Client: The site that interests me features a glutamate ringed by hydroxyl groups from my nanobody (VHH). The target is an X8 domain-containing protein from the IRL clade.

Target sequence: MTKYSISSIFILISMLNAGGENFNFANGMITMENPDSWCIAKPSASLEELNYNLIHACITHSCSMIEKDGDCYEPDTLYSHASRAMNRFYADHGKDEFFCNTFFRNSGLIVLSDPSYGSCKYD

Starting binder: QVQLQESGGGSVQAGGSLKLSCAASGRTDSILAMGWFRQAPGQDREFVATILFTGSTYYADSVKGRFTISRDNAKNTGYLQMNSLKPEDTAVYYCAASLRLSLDSTDRADYWGQGTQVTVSS

Modelled complex:
């Protein structure tokens, strides 16, 4: 579990509580679920890493949003498709840092600004 | 590197059936899409069908309802079942593979097989 400064805690609580309770402040520790964060591929991720990430993110979860006619099909690039699939996987695993960083062989990047665009909504 | 080898081509009467196979070898774990294209004499190579690693399938309008694409992941082999064949289906059929999540045009194909002739006589 990750500890944060008091300022960071209030920002996270504010952003998370719009739709429900995502962490506990009872003993000075924050128990992490962070709906105000997203996982994308690192800009430096190789084509091999992006390919691996896309396949492994989609094994247990539908990736219809990045297929033809899905809201996240455009742009038709491996980077965009892999990032969106990685984010779905990350969100479905409680936004635990492990499922963006270690799981994707350190080719994932946690961001704090919503990377959604057009009709493509990140979770 | 991925290598693709087609088989199953041949001659058949109109209304008949053929099943094409495409065996993939090499770094096959990187393939996101497998598909088939065809080229009749004097024509450009045209899209026929694709199957994504997710199981989703897509077909050219001219073959919908007659052709079925499938994949055996254990054998790293794709198949094209061609039913109700017409003389217009006569072409060299090429297997293709893509490292991207689309394979509906030739510029999306990263790997090609050598092609197998399909001839449909009336």
């Amino acid at each position: 579990m990750t500890k944060y400064s008091i300022s960071s805690i209030f920002i996270l609580i504010s952003m998370l509580n719009a739709g429900g309770e995502n962490f506990n402040f009872a003993n000075g520790m924050i128990t992490m679920e962070n709906p105000d964060s997203w996982c994308i591929a690192k800009p430096s991720a190789s084509l091999e890493e992006l390919n691996y990430n896309l396949i492994h993110a989609c094994i247990t979860h539908s990736c219809s949003m990045i297929e033809k006619d899905g809201d996240c099909y455009e742009p038709d690039t491996l980077y965009s498709h892999a990032s969106r699939a990685m984010n779905r996987f990350y969100a479905d695993h409680g936004k635990d840092e492990f499922f963006c960083n270690t799981f994707f062989r350190n080719s994932g990047l946690i961001v704090l600004s919503d990377p959604s665009y057009g009709s493509c909504k990140y979770d | 590197q991925v290598q693709l080898q087609e088989s199953g081509g041949g001659s058949v009467q109109a209304g008949g059936s053929l099943k094409l196979s495409c065996a993939a070898s090499g770094r096959t774990d990187s393939i996101l899409a497998m598909g088939w294209f065809r080229q009749a004499p004097g024509q450009d190579r045209e899209f026929v069908a694709t199957i994504l690693f997710t199981g989703s399938t897509y077909y050219a309008d001219s073959v919908k309802g007659r052709f079925t694409i499938s994949r055996d992941n254990a054998k790293n082999t794709g198949y094209l079942q061609m039913n109700s064949l017409k003389p217009e289906d006569t072409a060299v059929y090429y297997c293709a593979a893509s490292l991207r999540l689309s394979l509906d045009s030739t510029d999306r194909a990263d790997y090609w097989g050598q092609g197998t002739q399909v001839t449909v006589s009336s």

Consultant: That is target Glu67, numbering each chain sequentially rather than by an antibody scheme. It accepts hydrogen bonds from Thr54, Ser56 and Tyr58 in the binder's CDR2 loop. CDR1 lies along the target helix bearing Glu48, Asn51 and Ile55, while CDR3 reaches target Ile66, Lys68 and Asp76. All structures and binding outcomes here are computed, not measured, and may be mistaken.

Client: With that binder as the template, what would you anticipate from p.Arg27His + p.Ser56Tyr + p.Ser102Arg?

Consultant: A large predicted decline. In the template, Arg27 forms a salt bridge with target Glu48, while Ser56 and Ser102 hydrogen-bond to target Glu67 and Asp76. The variant has no reliable bound model, so I cannot single out a replacement.

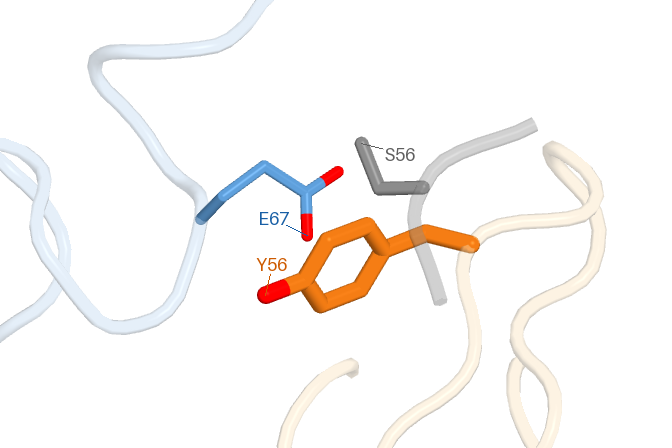
The p.Ser56Tyr replacement beside target Glu67, with the old side chain gray, the new one orange and target residues blue. These views use one predicted model apiece and draw its polar contacts as dashes; the discussion ignores those that don't recur across predictions.

Client: What happens to binding if we go with p.Ser30Gly + p.Tyr58Arg + p.Leu99Asp?

Consultant: It is predicted to weaken. Gly30 keeps the backbone hydrogen bond to target Asn51, and binder position 99 stays peripheral. Arg58 trades the bond to target Glu67 for a salt bridge with Asp69, and binder Ser102 loses its bond to target Asp76. The new charge pair apparently does not compensate.

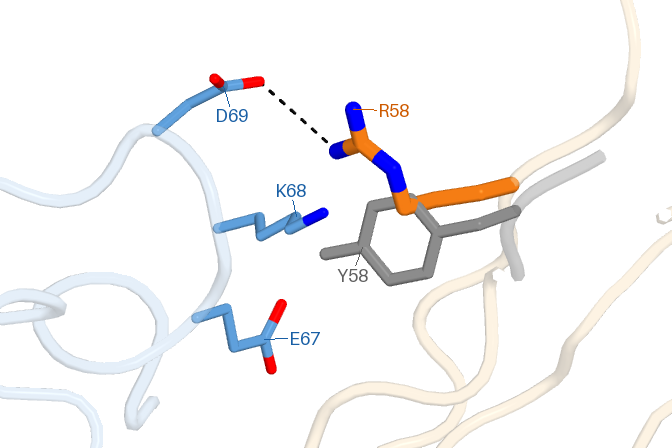
The p.Tyr58Arg replacement with target Glu67, Lys68 and Asp69.

Client: Is binding impaired by p.Arg27Lys + p.Ser102Leu?

Consultant: Yes, in the prediction. Lys27 retains the positive charge but not the bridge to target Glu48. Leu102 rests against target Lys68 and has no hydroxyl to offer Asp76. Either loss could matter.

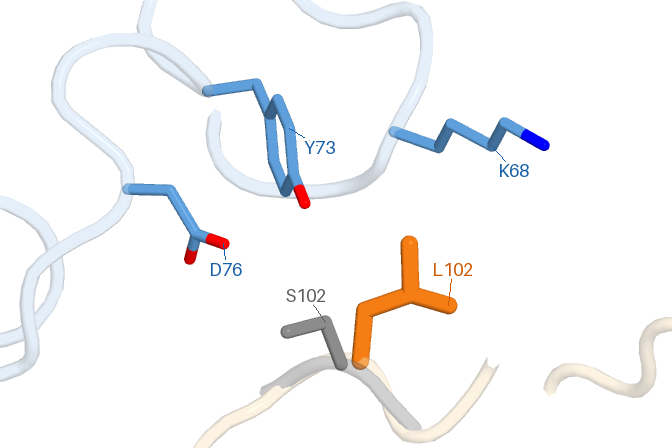
The p.Ser102Leu replacement with target Lys68, Tyr73 and Asp76.

Client: With p.Ser56Arg + p.Asp104Ile, does the binder become less sticky toward the target?

Consultant: Yes, it is modelled as far less sticky. The variant gives up Ser56's hydrogen bond to target Glu67 and Asp104's salt bridge to target Lys68. Arginine could in principle pair with the glutamate, but no convincing complex emerges.

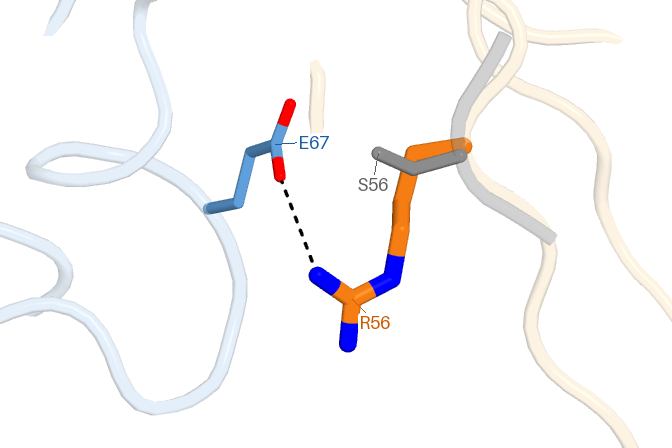
The p.Ser56Arg replacement beside target Glu67.

Client: Would p.Asp29Ser + p.Ser56Asp be a step backward?

Consultant: Yes, predicted binding worsens sharply, leaving the binder's placement uncertain. Template Asp29 only grazes target Asn51 and Ile55. Asp56 puts an acid where a hydroxyl serves target Glu67, so repulsion is plausible, though not isolated here.

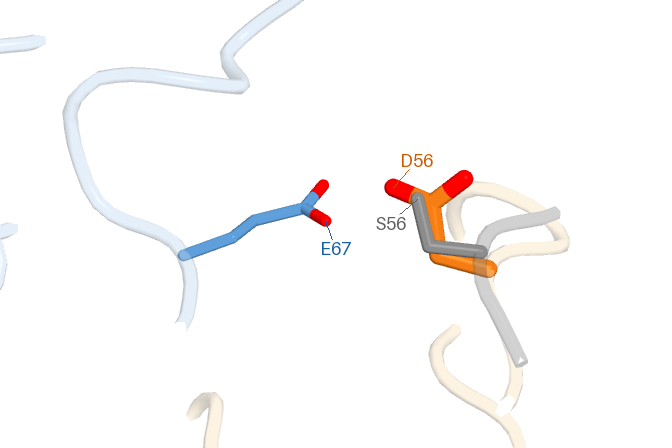
The p.Ser56Asp replacement beside target Glu67.

Client: What outcome would you anticipate from p.Asp29Phe + p.Arg100Glu?

Consultant: A steep computed decline, with no dependable bound arrangement. Template Asp29 is marginal and Arg100 has no stable partner, so the contacts do not explain it.

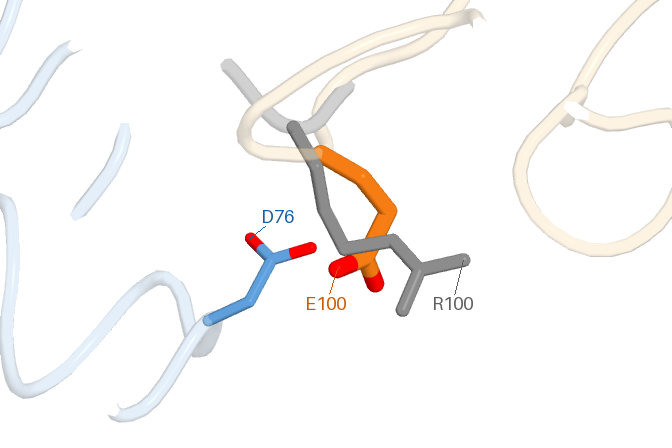
The p.Arg100Glu replacement near target Asp76, with the variant overlaid on the template's pose.

Client: What happens with p.Phe53Pro alone?

Consultant: Predicted binding gets much weaker. In CDR2, Phe53 covers a hydrophobic patch of target helix made of Leu54, Ile55 and Cys58. Proline removes the aromatic ring and constrains the backbone, and either effect could explain why the variant finds no settled position.

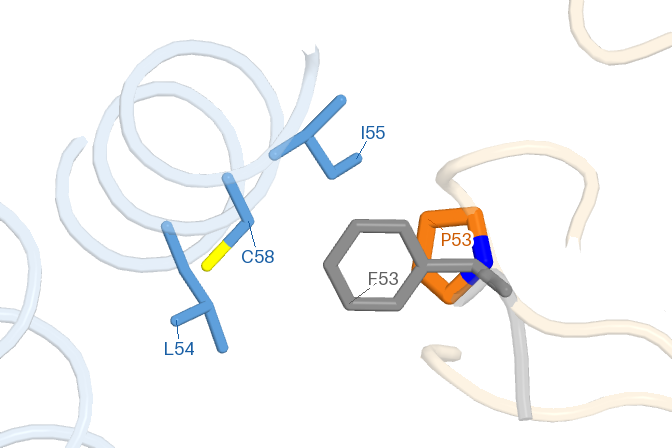
The p.Phe53Pro replacement with target Leu54, Ile55 and Cys58.

Client: Is binding impaired by p.Ser30Tyr + p.Leu101Met?

Consultant: Not at all; it is predicted to be enhanced. Tyr30 keeps the backbone bond to target Asn51 and lies against Glu48 and Asn51. Where Leu101 meets only target Ile66, the flexible Met101 also reaches Leu54, Glu67 and His81. Binder Arg100 gains a hydrogen bond to the backbone of target Asp76. This variant becomes the template.

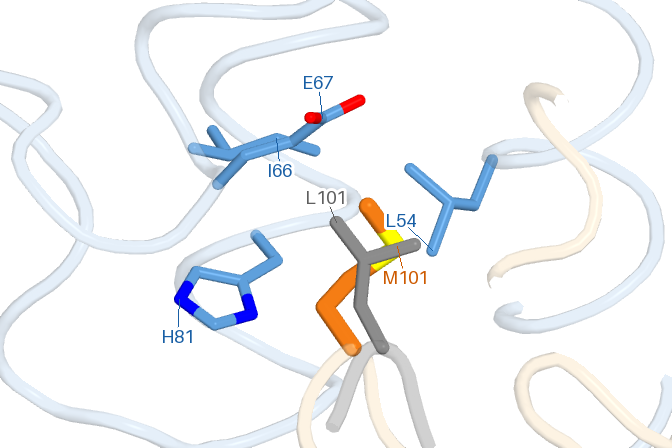
The p.Leu101Met replacement among target Leu54, Ile66, Glu67 and His81.

Client: Does p.Tyr30Ala make this template less sticky?

Consultant: No, it is expected to be about equally sticky. Ala30 merely brushes target Asn51, giving up tyrosine's contacts there and with Glu48. That suggests Met101 supplies most of the preceding gain. The template keeps Tyr30.

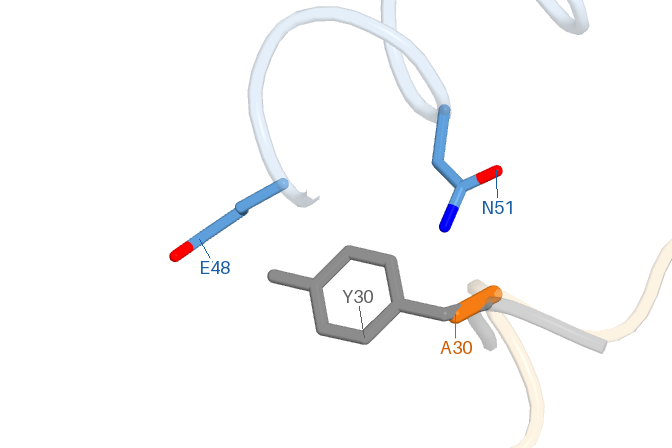
The p.Tyr30Ala replacement with target Glu48 and Asn51.

Client: Would p.Asp29Leu be a step backward?

Consultant: No, a predicted step forward. Asp29 hardly reaches target Ile55, whereas Leu29 nestles against Glu48 and Asn51. Binder Tyr30 shifts from target Glu48 to Ile55 and His56, while binder Tyr58 and Arg100 lose their hydrogen bonds. Covering the helix and removing an acid near Glu48 probably outweigh those losses. Leu29 joins the template.

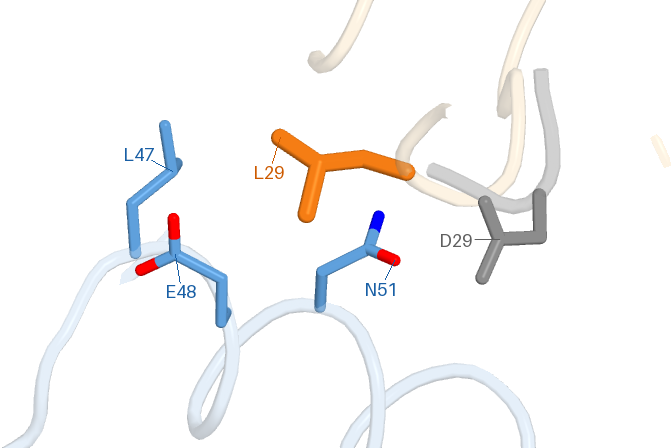
The p.Asp29Leu replacement with target Leu47, Glu48 and Asn51.

Client: If you tried p.Asp104Phe, what would you anticipate?

Consultant: A large decline in predicted binding. The salt bridge to target Lys68 gives way to ring contacts with Lys68 and Tyr73. In CDR1, Leu29 loses target Glu48 and Asn51, and Tyr30 slips from Ile55 back to Glu48. Although binder Phe53 and Tyr58 regain contacts, the trade seems costly in this template.

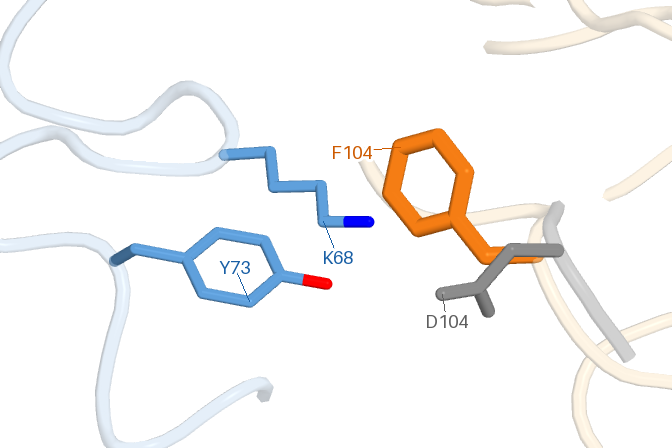
The p.Asp104Phe replacement with target Lys68 and Tyr73.

Client: What happens if we go with p.Leu52Pro + p.Phe53His + p.Tyr58Phe?

Consultant: Modelled binding gets far weaker, with no trustworthy complex. Template Leu52 touches target Glu67, Phe53 covers Ile55 and Cys58, and Tyr58 leans on Lys68. Proline may distort CDR2, and polar histidine may suit the hydrophobic patch poorly, but their effects cannot be separated.

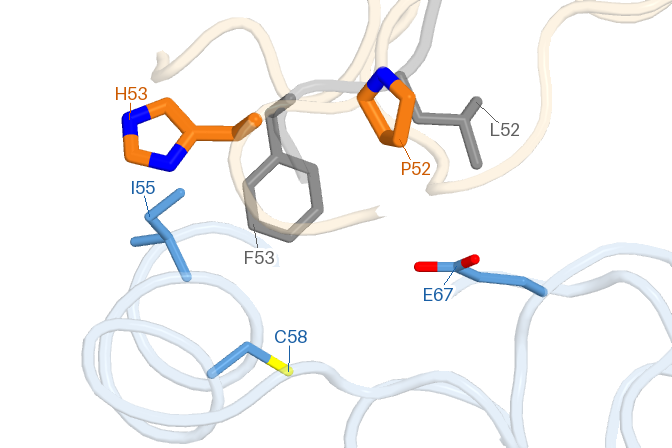
The p.Leu52Pro + p.Phe53His replacements with target Ile55, Cys58 and Glu67.

Client: Is binding impaired by p.Leu52Lys + p.Arg108Tyr?

Consultant: Yes, severely, by prediction. Tyrosine cannot reproduce Arg108's salt bridge to target Asp76, and Lys52 puts a charge where leucine lies against target Glu67. That looks complementary, but there is no credible bound structure to show such a pairing.

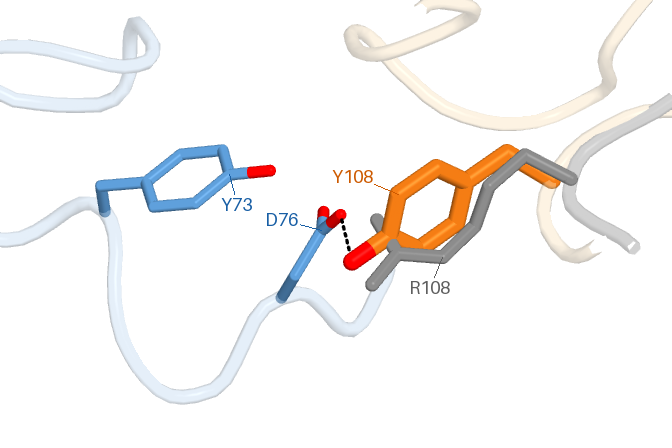
The p.Arg108Tyr replacement with target Tyr73 and Asp76.

Client: With p.Tyr30Ser + p.Arg108Glu, is the binder less sticky?

Consultant: Yes, it is computed to be less sticky. Ser30 retains the backbone bond to target Asn51 and contact with Ile55, but loses the ring's packing against Asn51 and His56. Glu108 turns the salt bridge with target Asp76 into a meeting of like charges. With no new contact to compensate, either change may contribute.

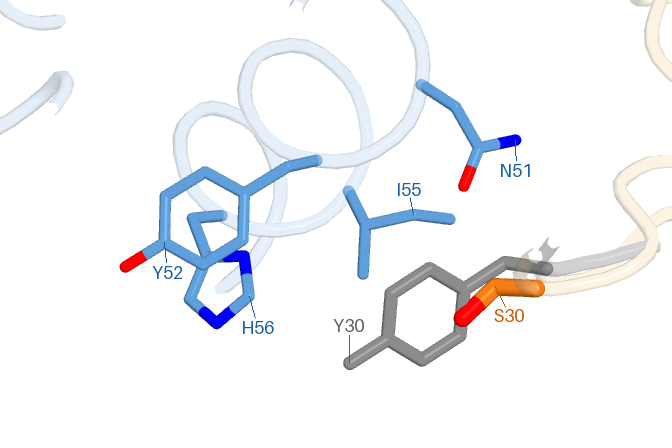
The p.Tyr30Ser replacement with target Asn51, Tyr52, Ile55 and His56.

Client: Would p.Leu29Tyr + p.Phe53Leu + p.Arg100Tyr be a step backward?

Consultant: Yes, predicted binding worsens greatly, and the variant cannot be placed reliably. Template Leu29 and Phe53 sit on the target helix, and Arg100 rests against target Asp76. Losing Phe53 fits the earlier declines, though the other replacements could share the blame.

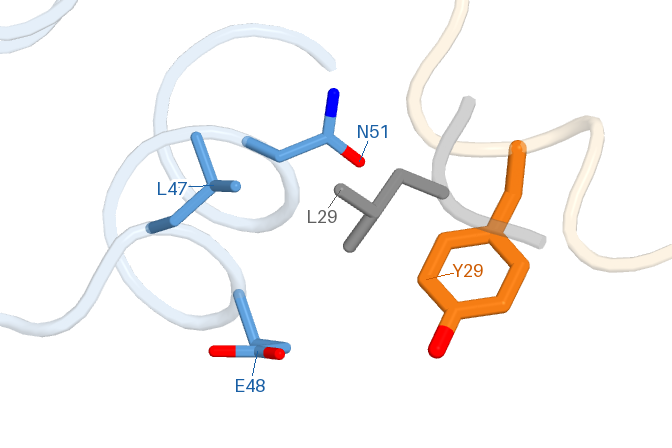
The p.Leu29Tyr replacement near target Leu47, Glu48 and Asn51, with the variant overlaid on the template's pose.

Client: What would you anticipate from p.Tyr30Ala + p.Asp104Phe + p.Arg108Asp?

Consultant: A predicted improvement. Ala30 keeps the backbone bond to target Asn51 and contact with Ile55. Phe104 lies along target Lys68 and Asp108 sits near the like-charged target Asp76, so their former salt bridges disappear. However, binder Arg100 now forms a salt bridge with Asp76, and Phe53 regains target Leu54.

Arg100 taking over from Arg108 may be what offsets the losses, but no single replacement can be credited, and p.Asp104Phe alone is strongly unfavorable. All three enter the template together.

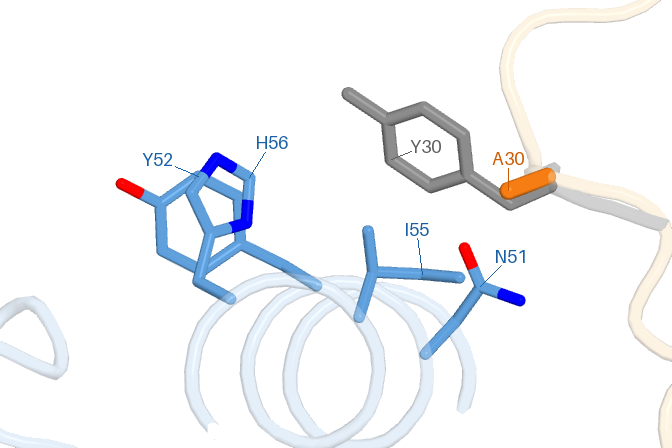
The p.Tyr30Ala replacement with target Asn51, Tyr52, Ile55 and His56.

Client: What happens to binding with p.Ser102Arg?

Consultant: It is predicted to get weaker. Serine's hydrogen bond to target Asp76 becomes a salt bridge, and binder Asp108 is no longer close to that acid. Both look helpful, so the contacts leave the decline unexplained. The template keeps Ser102.

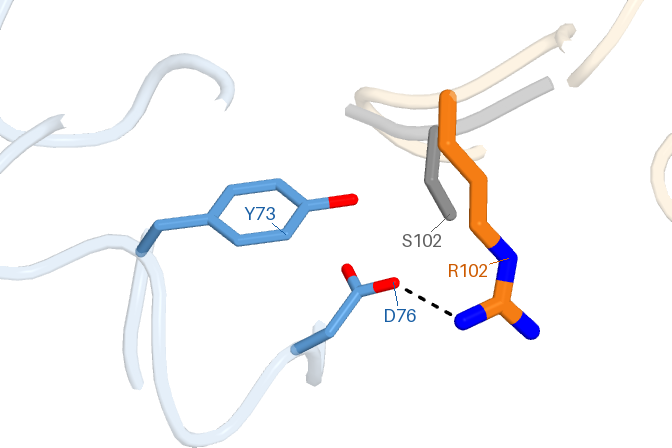
The p.Ser102Arg replacement with target Tyr73 and Asp76.

Client: Which design comes out best overall?

Consultant: The template carrying p.Asp29Leu + p.Ser30Ala + p.Leu101Met + p.Asp104Phe + p.Arg108Asp. It is predicted to bind far better than the starting binder, with a confidently modelled interface.

Its sequence is: QVQLQESGGGSVQAGGSLKLSCAASGRTLAILAMGWFRQAPGQDREFVATILFTGSTYYADSVKGRFTISRDNAKNTGYLQMNSLKPEDTAVYYCAASLRMSLFSTDDADYWGQGTQVTVSS

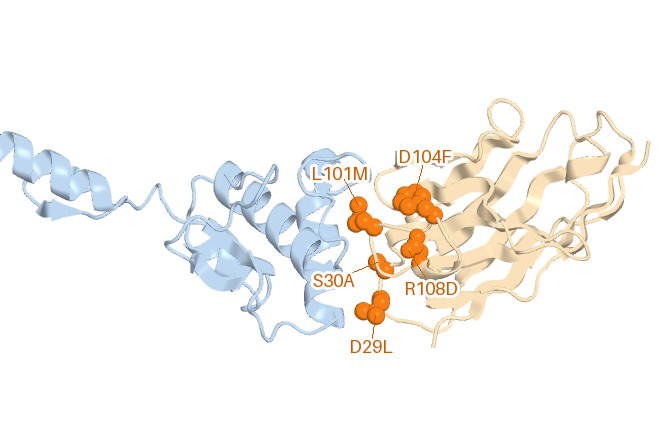
The whole final complex, with the target pale blue, the binder pale orange and side chains that differ from the start as orange spheres.

Client: So what does this target want from a binder?

Consultant: The predictions favor hydrophobic cover for its helices: binder Phe53 on target Leu54, Ile55 and Cys58, Leu29 on target Leu47, Glu48 and Asn51, and a flexible Met101 among target Leu54, Ile66 and His81. Binder position 30 can be small, since its backbone supplies the bond to Asn51.

They also favor small hydroxyl side chains at the target's acids, with binder Thr54 and Ser56 at Glu67 and Ser102 at Asp76. Every template also pairs Asp76 with a binder arginine, at 108 or 100.

They argue against replacing binder Phe53, Ser56 or Ser102, since every variant doing so fares worse, although Ser56 never changes alone. A new salt bridge is no guarantee of a gain, and Phe104 is favored only in the company of Ala30 and Asp108, so avoid transferring it by itself.